# Nanobody mutations against a Lentzea DUF4258 domain-containing protein

Target sequence: MDHLHRIEYRRRKPSGALDLELVEEVVDHGWYIRKGEEWRRHYTLECAHDFLSRTETKAGTFAVSVWRDGVRVCTVAMEWSPTKG

Starting nanobody, numbered sequentially along the chain: QVQLVESGGGLVQPGGSLRLSCAASGFTFSDYSMNWYRQVPGQGLEWVTSINRNGRLFYADSVKGRFTVSRDNPKSTVSLQMNSLKPEDTGVYYCMALLLGSRNTFHWGQGTQVTVSS

Predicted structure:
């Protein structure tokens, strides 16, 4: 069964504000694994590293959220650097 | 035909080591994130570790410091070095290939048994 993942990338500004900078929409055909927060955190980080690399996004701190079929299932904070992946 | 074949499983005593390998064919290996999962008796599948197409490593907390994942793109293989094995690491270990993009694609192997027992 297909599921829609909307992945929202918010850059942290010096003020502390989180500005929505990028959105990715992905159709997931996959087997869903509900291994709790650890798996959801891993999936979100893997998606983020792939997308931020492909879009050549500048270094920064991001809050990355995954919405599955309109329900937010995970948010992680991450540091992004193009030279480290 | 897409194929993922795990090998290297076996019986080992607690504190021992094993190295698993997953041989891939039928797809462009270097484009995929490679993942290890395990089926623990009486539980569902548990994510263990991943290595993405850029070589970035991810580990479940329960295996950090004990397990090391690596990939060899020219040979289309991913490996899992498991050290300091515990009885709770017992399970069937599966290789999974994930292609991220606008439409995710994944393939699963058939698994290899790891048993940690004295």
């Amino acid at each position: 069964m297909d599921h829609l993942h909307r992945i929202e990338y918010r850059r942290r500004k010096p003020s502390g504000a989180l500005d929505l900078e990028l959105v990715e929409e992905v159709v997931d055909h996959g087997w869903y694994i509900r291994k709790g927060e650890e798996w959801r955190r891993h999936y979100t980080l893997e998606c983020a590293h792939d997308f931020l690399s492909r879009t050549e996004t500048k270094a920064g701190t991001f809050a990355v959220s995954v919405w599955r079929d309109g329900v937010r299932v995970c948010t992680v904070a991450m540091e992004w650097s193009p030279t480290k992946g | 035909q897409v194929q993922l074949v795990e090998s290297g499983g076996g019986l080992v005593q607690p504190g021992g080591s094993l190295r698993l390998s997953c041989a891939a064919s039928g797809f462009t290996f270097s484009d995929y994130s490679m993942n290890w999962y395990r089926q623990v008796p009486g539980q569902g599948l548990e994510w263990v570790t991943s290595i993405n197409r850029n070589g970035r490593l991810f580990y479940a907390d329960s295996v950090k410091g004990r397990f090391t994942v690596s990939r060899d793109n020219p040979k289309s293989t991913v490996s899992l070095q498991m050290n300091s094995l515990k009885p709770e690491d017992t399970g069937v270990y599966y290789c999974m290939a994930l292609l991220l993009g606008s439409r995710n694609t994944f393939h699963w192997g058939q698994g290899t048994q790891v048993t940690v027992s004295s």

All structures and effects on binding described here are model predictions, not laboratory measurements.

## Aromatic contacts in CDR3 and CDR2

Q: The binder's Phe106, in CDR3, rests against target Trp31. Is the Phe106 to Tyr mutant predicted to bind better or worse than the starting design?

A: Better, and it becomes the current lead. Tyrosine keeps the Trp31 contact and adds a hydrogen bond to target Asp28. Its hydroxyl probably suits the polar loop beside the tryptophan.

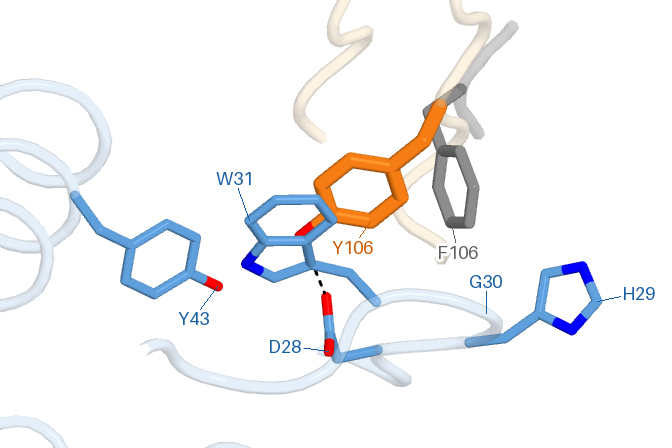
Phe106 to Tyr near target Asp28, His29 and Trp31, with the old side chain gray, the new one orange and target residues blue. Only one of the repeated predictions is pictured each time, with dashes for its possible hydrogen bonds; a bond that most other predictions lack is treated as absent in the text.

Q: Phe58, in CDR2, lies against His42, Leu45 and His49 of a target helix. Does Phe58 to Leu improve predicted binding?

A: No, it makes it far worse. The model cannot place this mutant reliably, so its contacts are unknown. A broad, flat ring may be needed to span these helical turns.

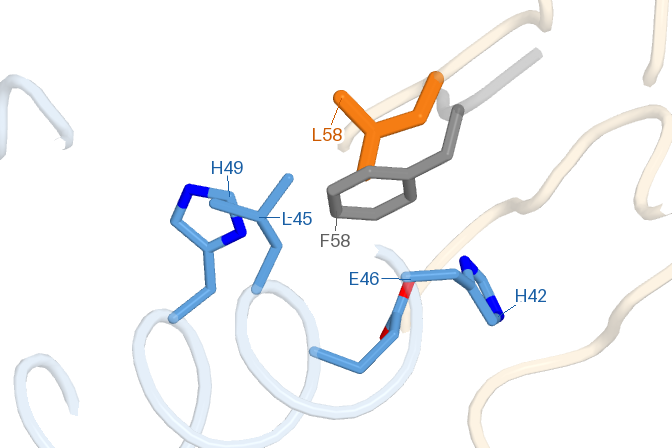
Phe58 to Leu beside target His42, Leu45, Glu46 and His49.

## Polar contacts in CDR1 and CDR3

Q: Ser33, in CDR1, hydrogen bonds to target Glu46. Is Ser33 to Gly expected to give a stronger or weaker binder than the current lead?

A: Neither; it is about on par and is not kept. Glycine only grazes Glu46, so the serine's hydrogen bond seems dispensable.

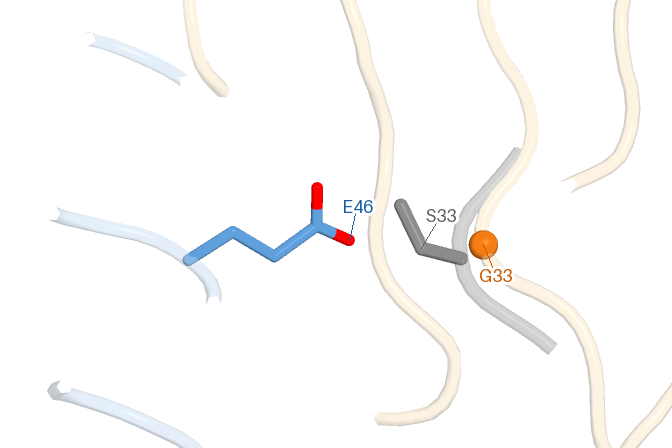
Ser33 to Gly beside target Glu46.

Q: Arg103, in CDR3, forms a salt bridge with target Asp2 and touches Val27 and His29. Does Arg103 to Leu help or harm predicted binding?

A: Neither, really, and arginine stays. Leucine retains only the Val27 contact. The salt bridge may be worth little because it involves the target's potentially mobile N-terminus.

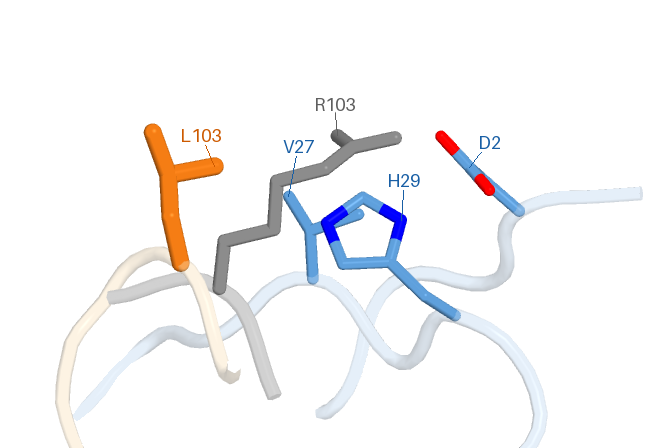
Arg103 to Leu near target Asp2, Val27 and His29.

Q: Asn104, in CDR3, pairs backbone to backbone with target Val27 and hydrogen bonds to Asp28 and Tyr43. Would the Asn104 to Arg mutant be expected to bind better or worse than the current lead?

A: Better, so it takes over as the current lead. Arginine gives up the Val27 and Asp28 bonds, keeps one to Tyr43 and lies against Val26 and Trp31. Its long chain probably covers this hydrophobic patch while its tip remains available for polar contacts.

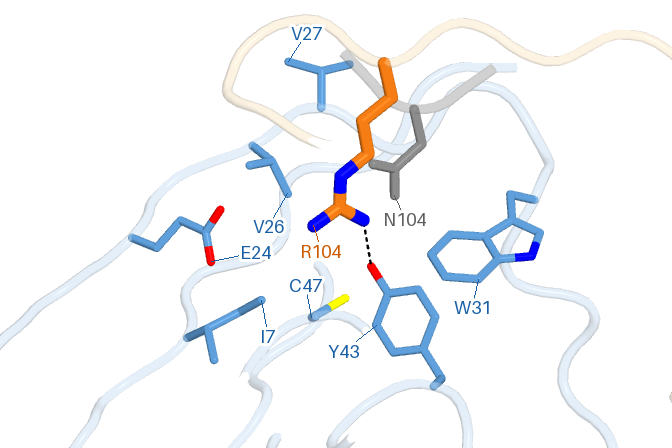
Asn104 to Arg among target Glu24, Val26, Val27, Trp31 and Tyr43.

Q: The binder's Tyr106 now touches target His29 and Trp31 and hydrogen bonds to the His29 backbone. Does Tyr106 to Ala make a better binder in the model?

A: No, a worse one, and tyrosine stays. Alanine still reaches Trp31 but loses His29. As with phenylalanine, the missing hydroxyl may matter, and alanine also covers less surface.

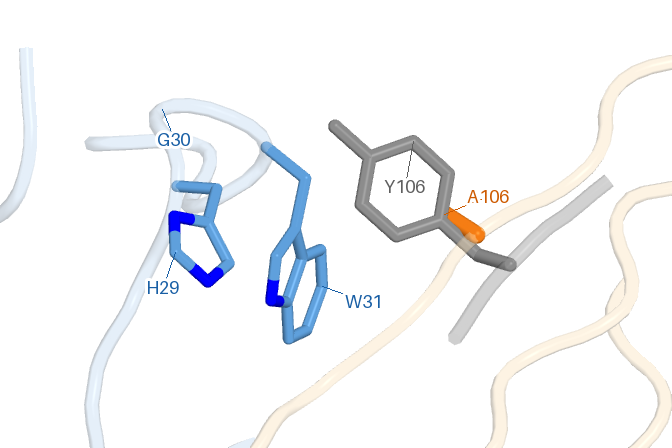
Tyr106 to Ala beside target His29, Gly30 and Trp31.

Q: Gly101, in CDR3, sits at the fringe of target Glu24, Val26, Asp50 and Arg54. Is the Gly101 to Lys mutant a stronger or weaker predicted binder than the current lead?

A: Far weaker. Lysine merely brushes Val26 and finds no acidic partner. The contacts do not explain the drop, but extra positive charge may be unwelcome near target Arg54 and the binder's own Arg103 and Arg104.

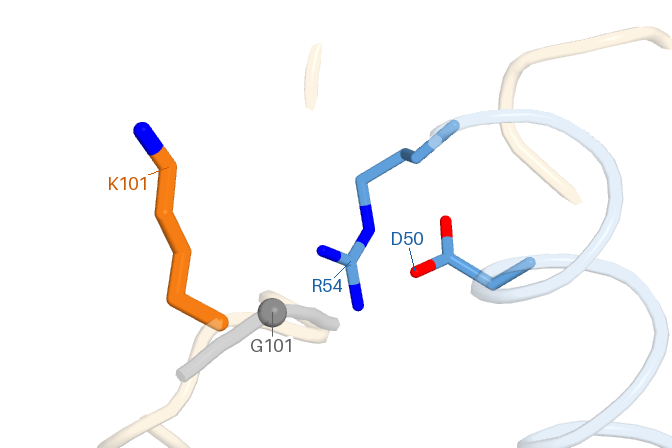
Gly101 to Lys near target Asp50 and Arg54.

## The face of the target helix

Q: Asn35, in CDR1, makes only glancing contact with target Glu46. Does Asn35 to Lys help or harm modelled binding?

A: It harms it greatly. Lysine forms a salt bridge with Glu46, but the binder loses hydrogen bonds from Tyr37 to target Trp31 and from Trp47 to target His42. The long, charged side chain may disturb the surrounding fit more than its salt bridge repays.

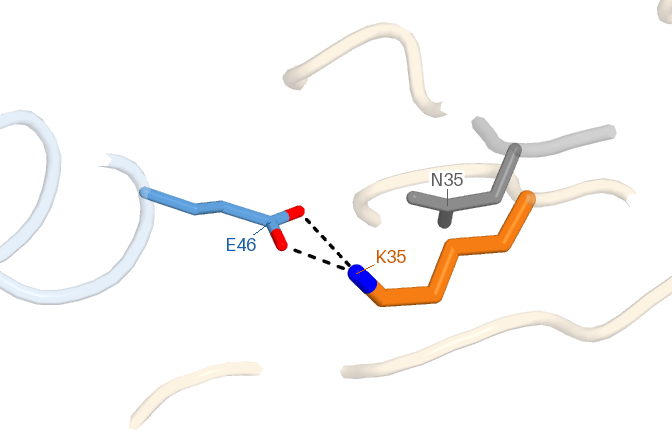
Asn35 to Lys beside target Glu46.

Q: Arg53, in CDR2, forms a salt bridge with target Asp50, close to the like-charged target Arg54. Would Arg53 to Lys be predicted to bind better or worse than the current lead?

A: Far worse. Lysine keeps the charge but hardly reaches Asp50. The salt bridge probably depends on arginine's length and its forked guanidinium group.

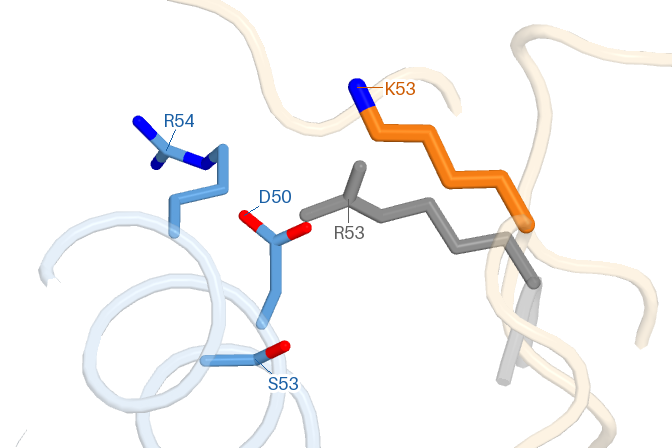
Arg53 to Lys near target Asp50, Ser53 and Arg54.

Q: Does Arg53 to Leu, at the same position opposite target Asp50 and Arg54, improve predicted binding?

A: No, it makes it much worse. Leucine only skims Asp50. Removing the like charge beside Arg54 apparently cannot make up for losing the salt bridge.

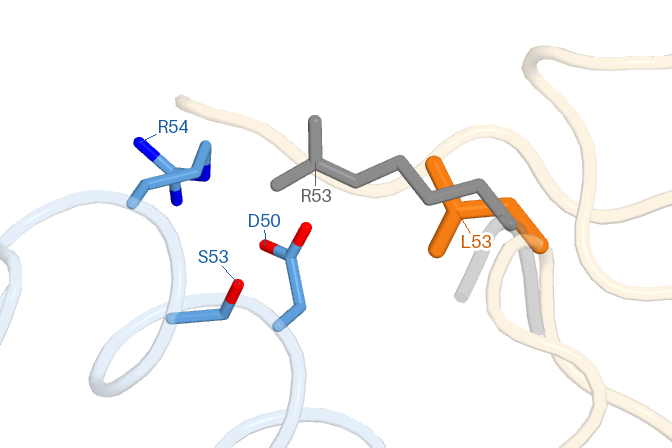
Arg53 to Leu near target Asp50, Ser53 and Arg54.

Q: Leu100, in CDR3, nestles against target Trp31, Glu46 and Asp50. Is Leu100 to Ile expected to give a stronger or weaker binder than the current lead?

A: A far weaker one. Isoleucine touches Glu46 and Cys47 but leaves Trp31 and Asp50. The two side chains are equal in size, so branching next to the backbone probably spoils the fit.

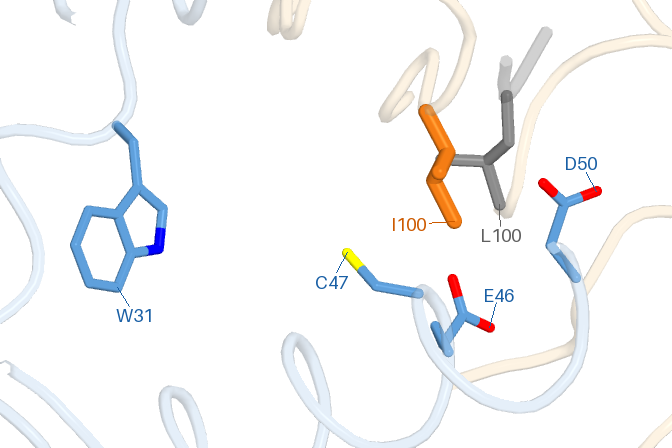
Leu100 to Ile among target Trp31, Glu46, Cys47 and Asp50.

Q: Ser50, in CDR2, hydrogen bonds to target His42. Does Ser50 to Tyr help or harm predicted binding?

A: It harms it severely. Tyrosine presses on His42 and hydrogen bonds to Glu46, but the binder's Trp47 loses its bond to His42 and its Phe58 loses touch with Glu46. The ring probably crowds these neighbors.

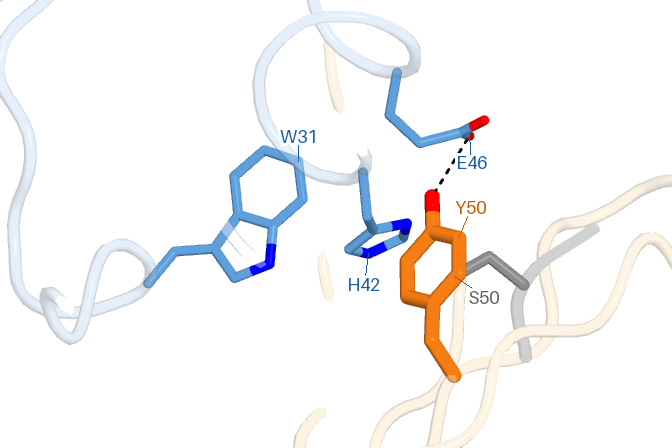
Ser50 to Tyr near target Trp31, His42 and Glu46.

Q: The binder's Leu100 lies between target Trp31 and the helix residues Glu46 and Asp50. Would Leu100 to Gln be expected to bind better or worse than the current lead?

A: Far worse, and the model finds no dependable arrangement for the complex. Taken with isoleucine, this suggests that the site needs both leucine's shape and its nonpolar character.

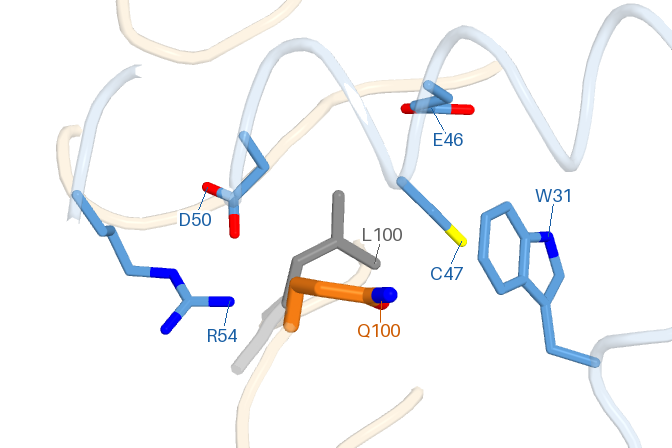
Leu100 to Gln, laid onto the earlier design's pose, near target Trp31, Glu46, Asp50 and Arg54.

Q: The binder's Arg53 pairs with target Asp50. Does Arg53 to Asn make a better predicted binder?

A: No, a far worse one. Asparagine holds no consistent contact with the target. It can form hydrogen bonds, but it probably lacks the reach and charge that arginine combines.

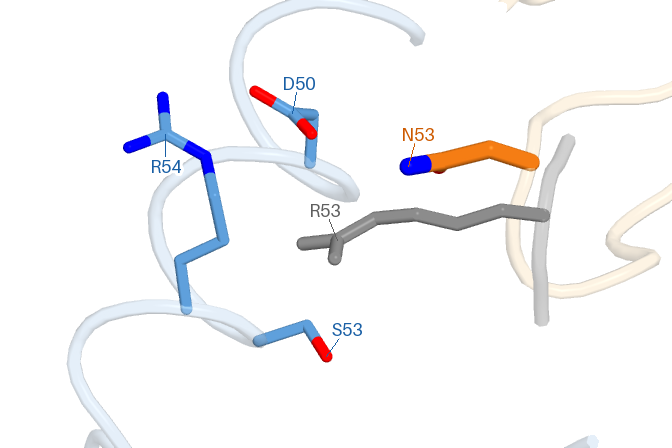
Arg53 to Asn near target Asp50, Ser53 and Arg54.

## CDR3 and CDR2 beside the helix

Q: The binder's Gly101 lies just within reach of target Glu24, Val26, Asp50 and Arg54. Is the Gly101 to Asp mutant a stronger or weaker predicted binder than the current lead?

A: Stronger, and it becomes the current lead. Aspartate only brushes Val26, while the binder's framework Tyr37 gains contact with target Ile33 and Trp39, and its Trp47 with target Glu38. No direct contact by aspartate explains the gain. Given the lysine result, negative charge may help by offsetting the nearby arginines.

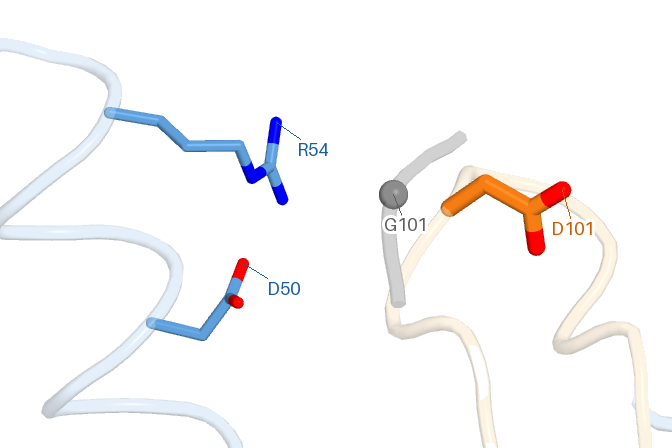
Gly101 to Asp near target Asp50 and Arg54.

Q: The binder's Phe58 covers target His42, Leu45, Glu46 and His49. Does Phe58 to Ile help or harm modelled binding?

A: It harms it greatly, so phenylalanine stays. Isoleucine reaches only His42. Together with the leucine result, this suggests that hydrophobicity is insufficient without the ring's breadth.

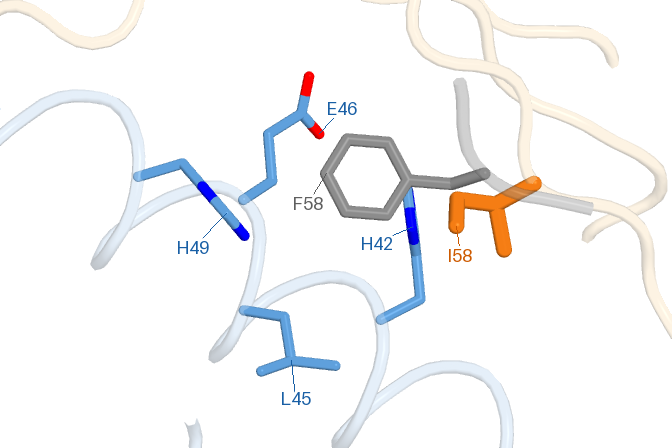
Phe58 to Ile beside target His42, Leu45, Glu46 and His49.

## The whole interface

The best design carries Phe106 to Tyr, Asn104 to Arg and Gly101 to Asp, all in CDR3. It is predicted to bind far better than the starting design, with a confidently modelled interface.

Final sequence: QVQLVESGGGLVQPGGSLRLSCAASGFTFSDYSMNWYRQVPGQGLEWVTSINRNGRLFYADSVKGRFTVSRDNPKSTVSLQMNSLKPEDTGVYYCMALLLDSRRTYHWGQGTQVTVSS

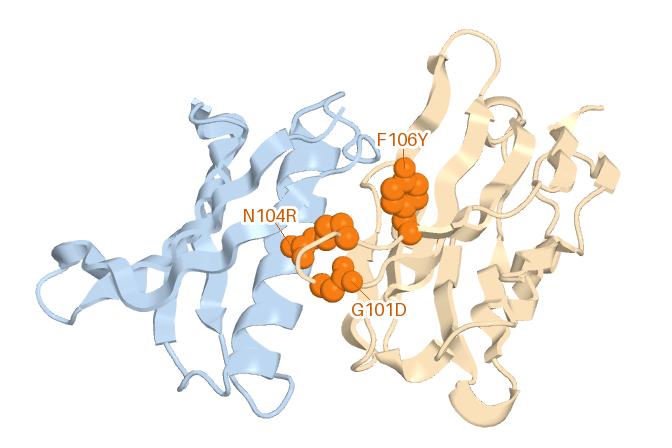
The final complex, with the target pale blue, the binder pale orange and the side chains that differ from the start as orange spheres.

Along the target helix, the predictions favor keeping the binder's Phe58 spread from His42 to His49, its Arg53 paired with Asp50 and its Leu100 fitted against Glu46 and Asp50. Even conservative replacements fare badly at these positions. Framework Tyr37 and Trp47 also cover target Trp39, though neither was varied.

In CDR3, the predictions favor tyrosine at 106 against target Trp31, and aspartate at 101. They also favor arginine at 104, which in the final design covers target Val26 and Trp31, hydrogen bonds to Tyr43 and forms a salt bridge with Glu24.

Binder positions 33 and 103 tolerate the replacements tried. The predictions argue against lysine at 35 or 101, a bulky ring at 50 and alanine at 106. A new salt bridge or hydrogen bond appears to be a poor trade when it disturbs the fit around it.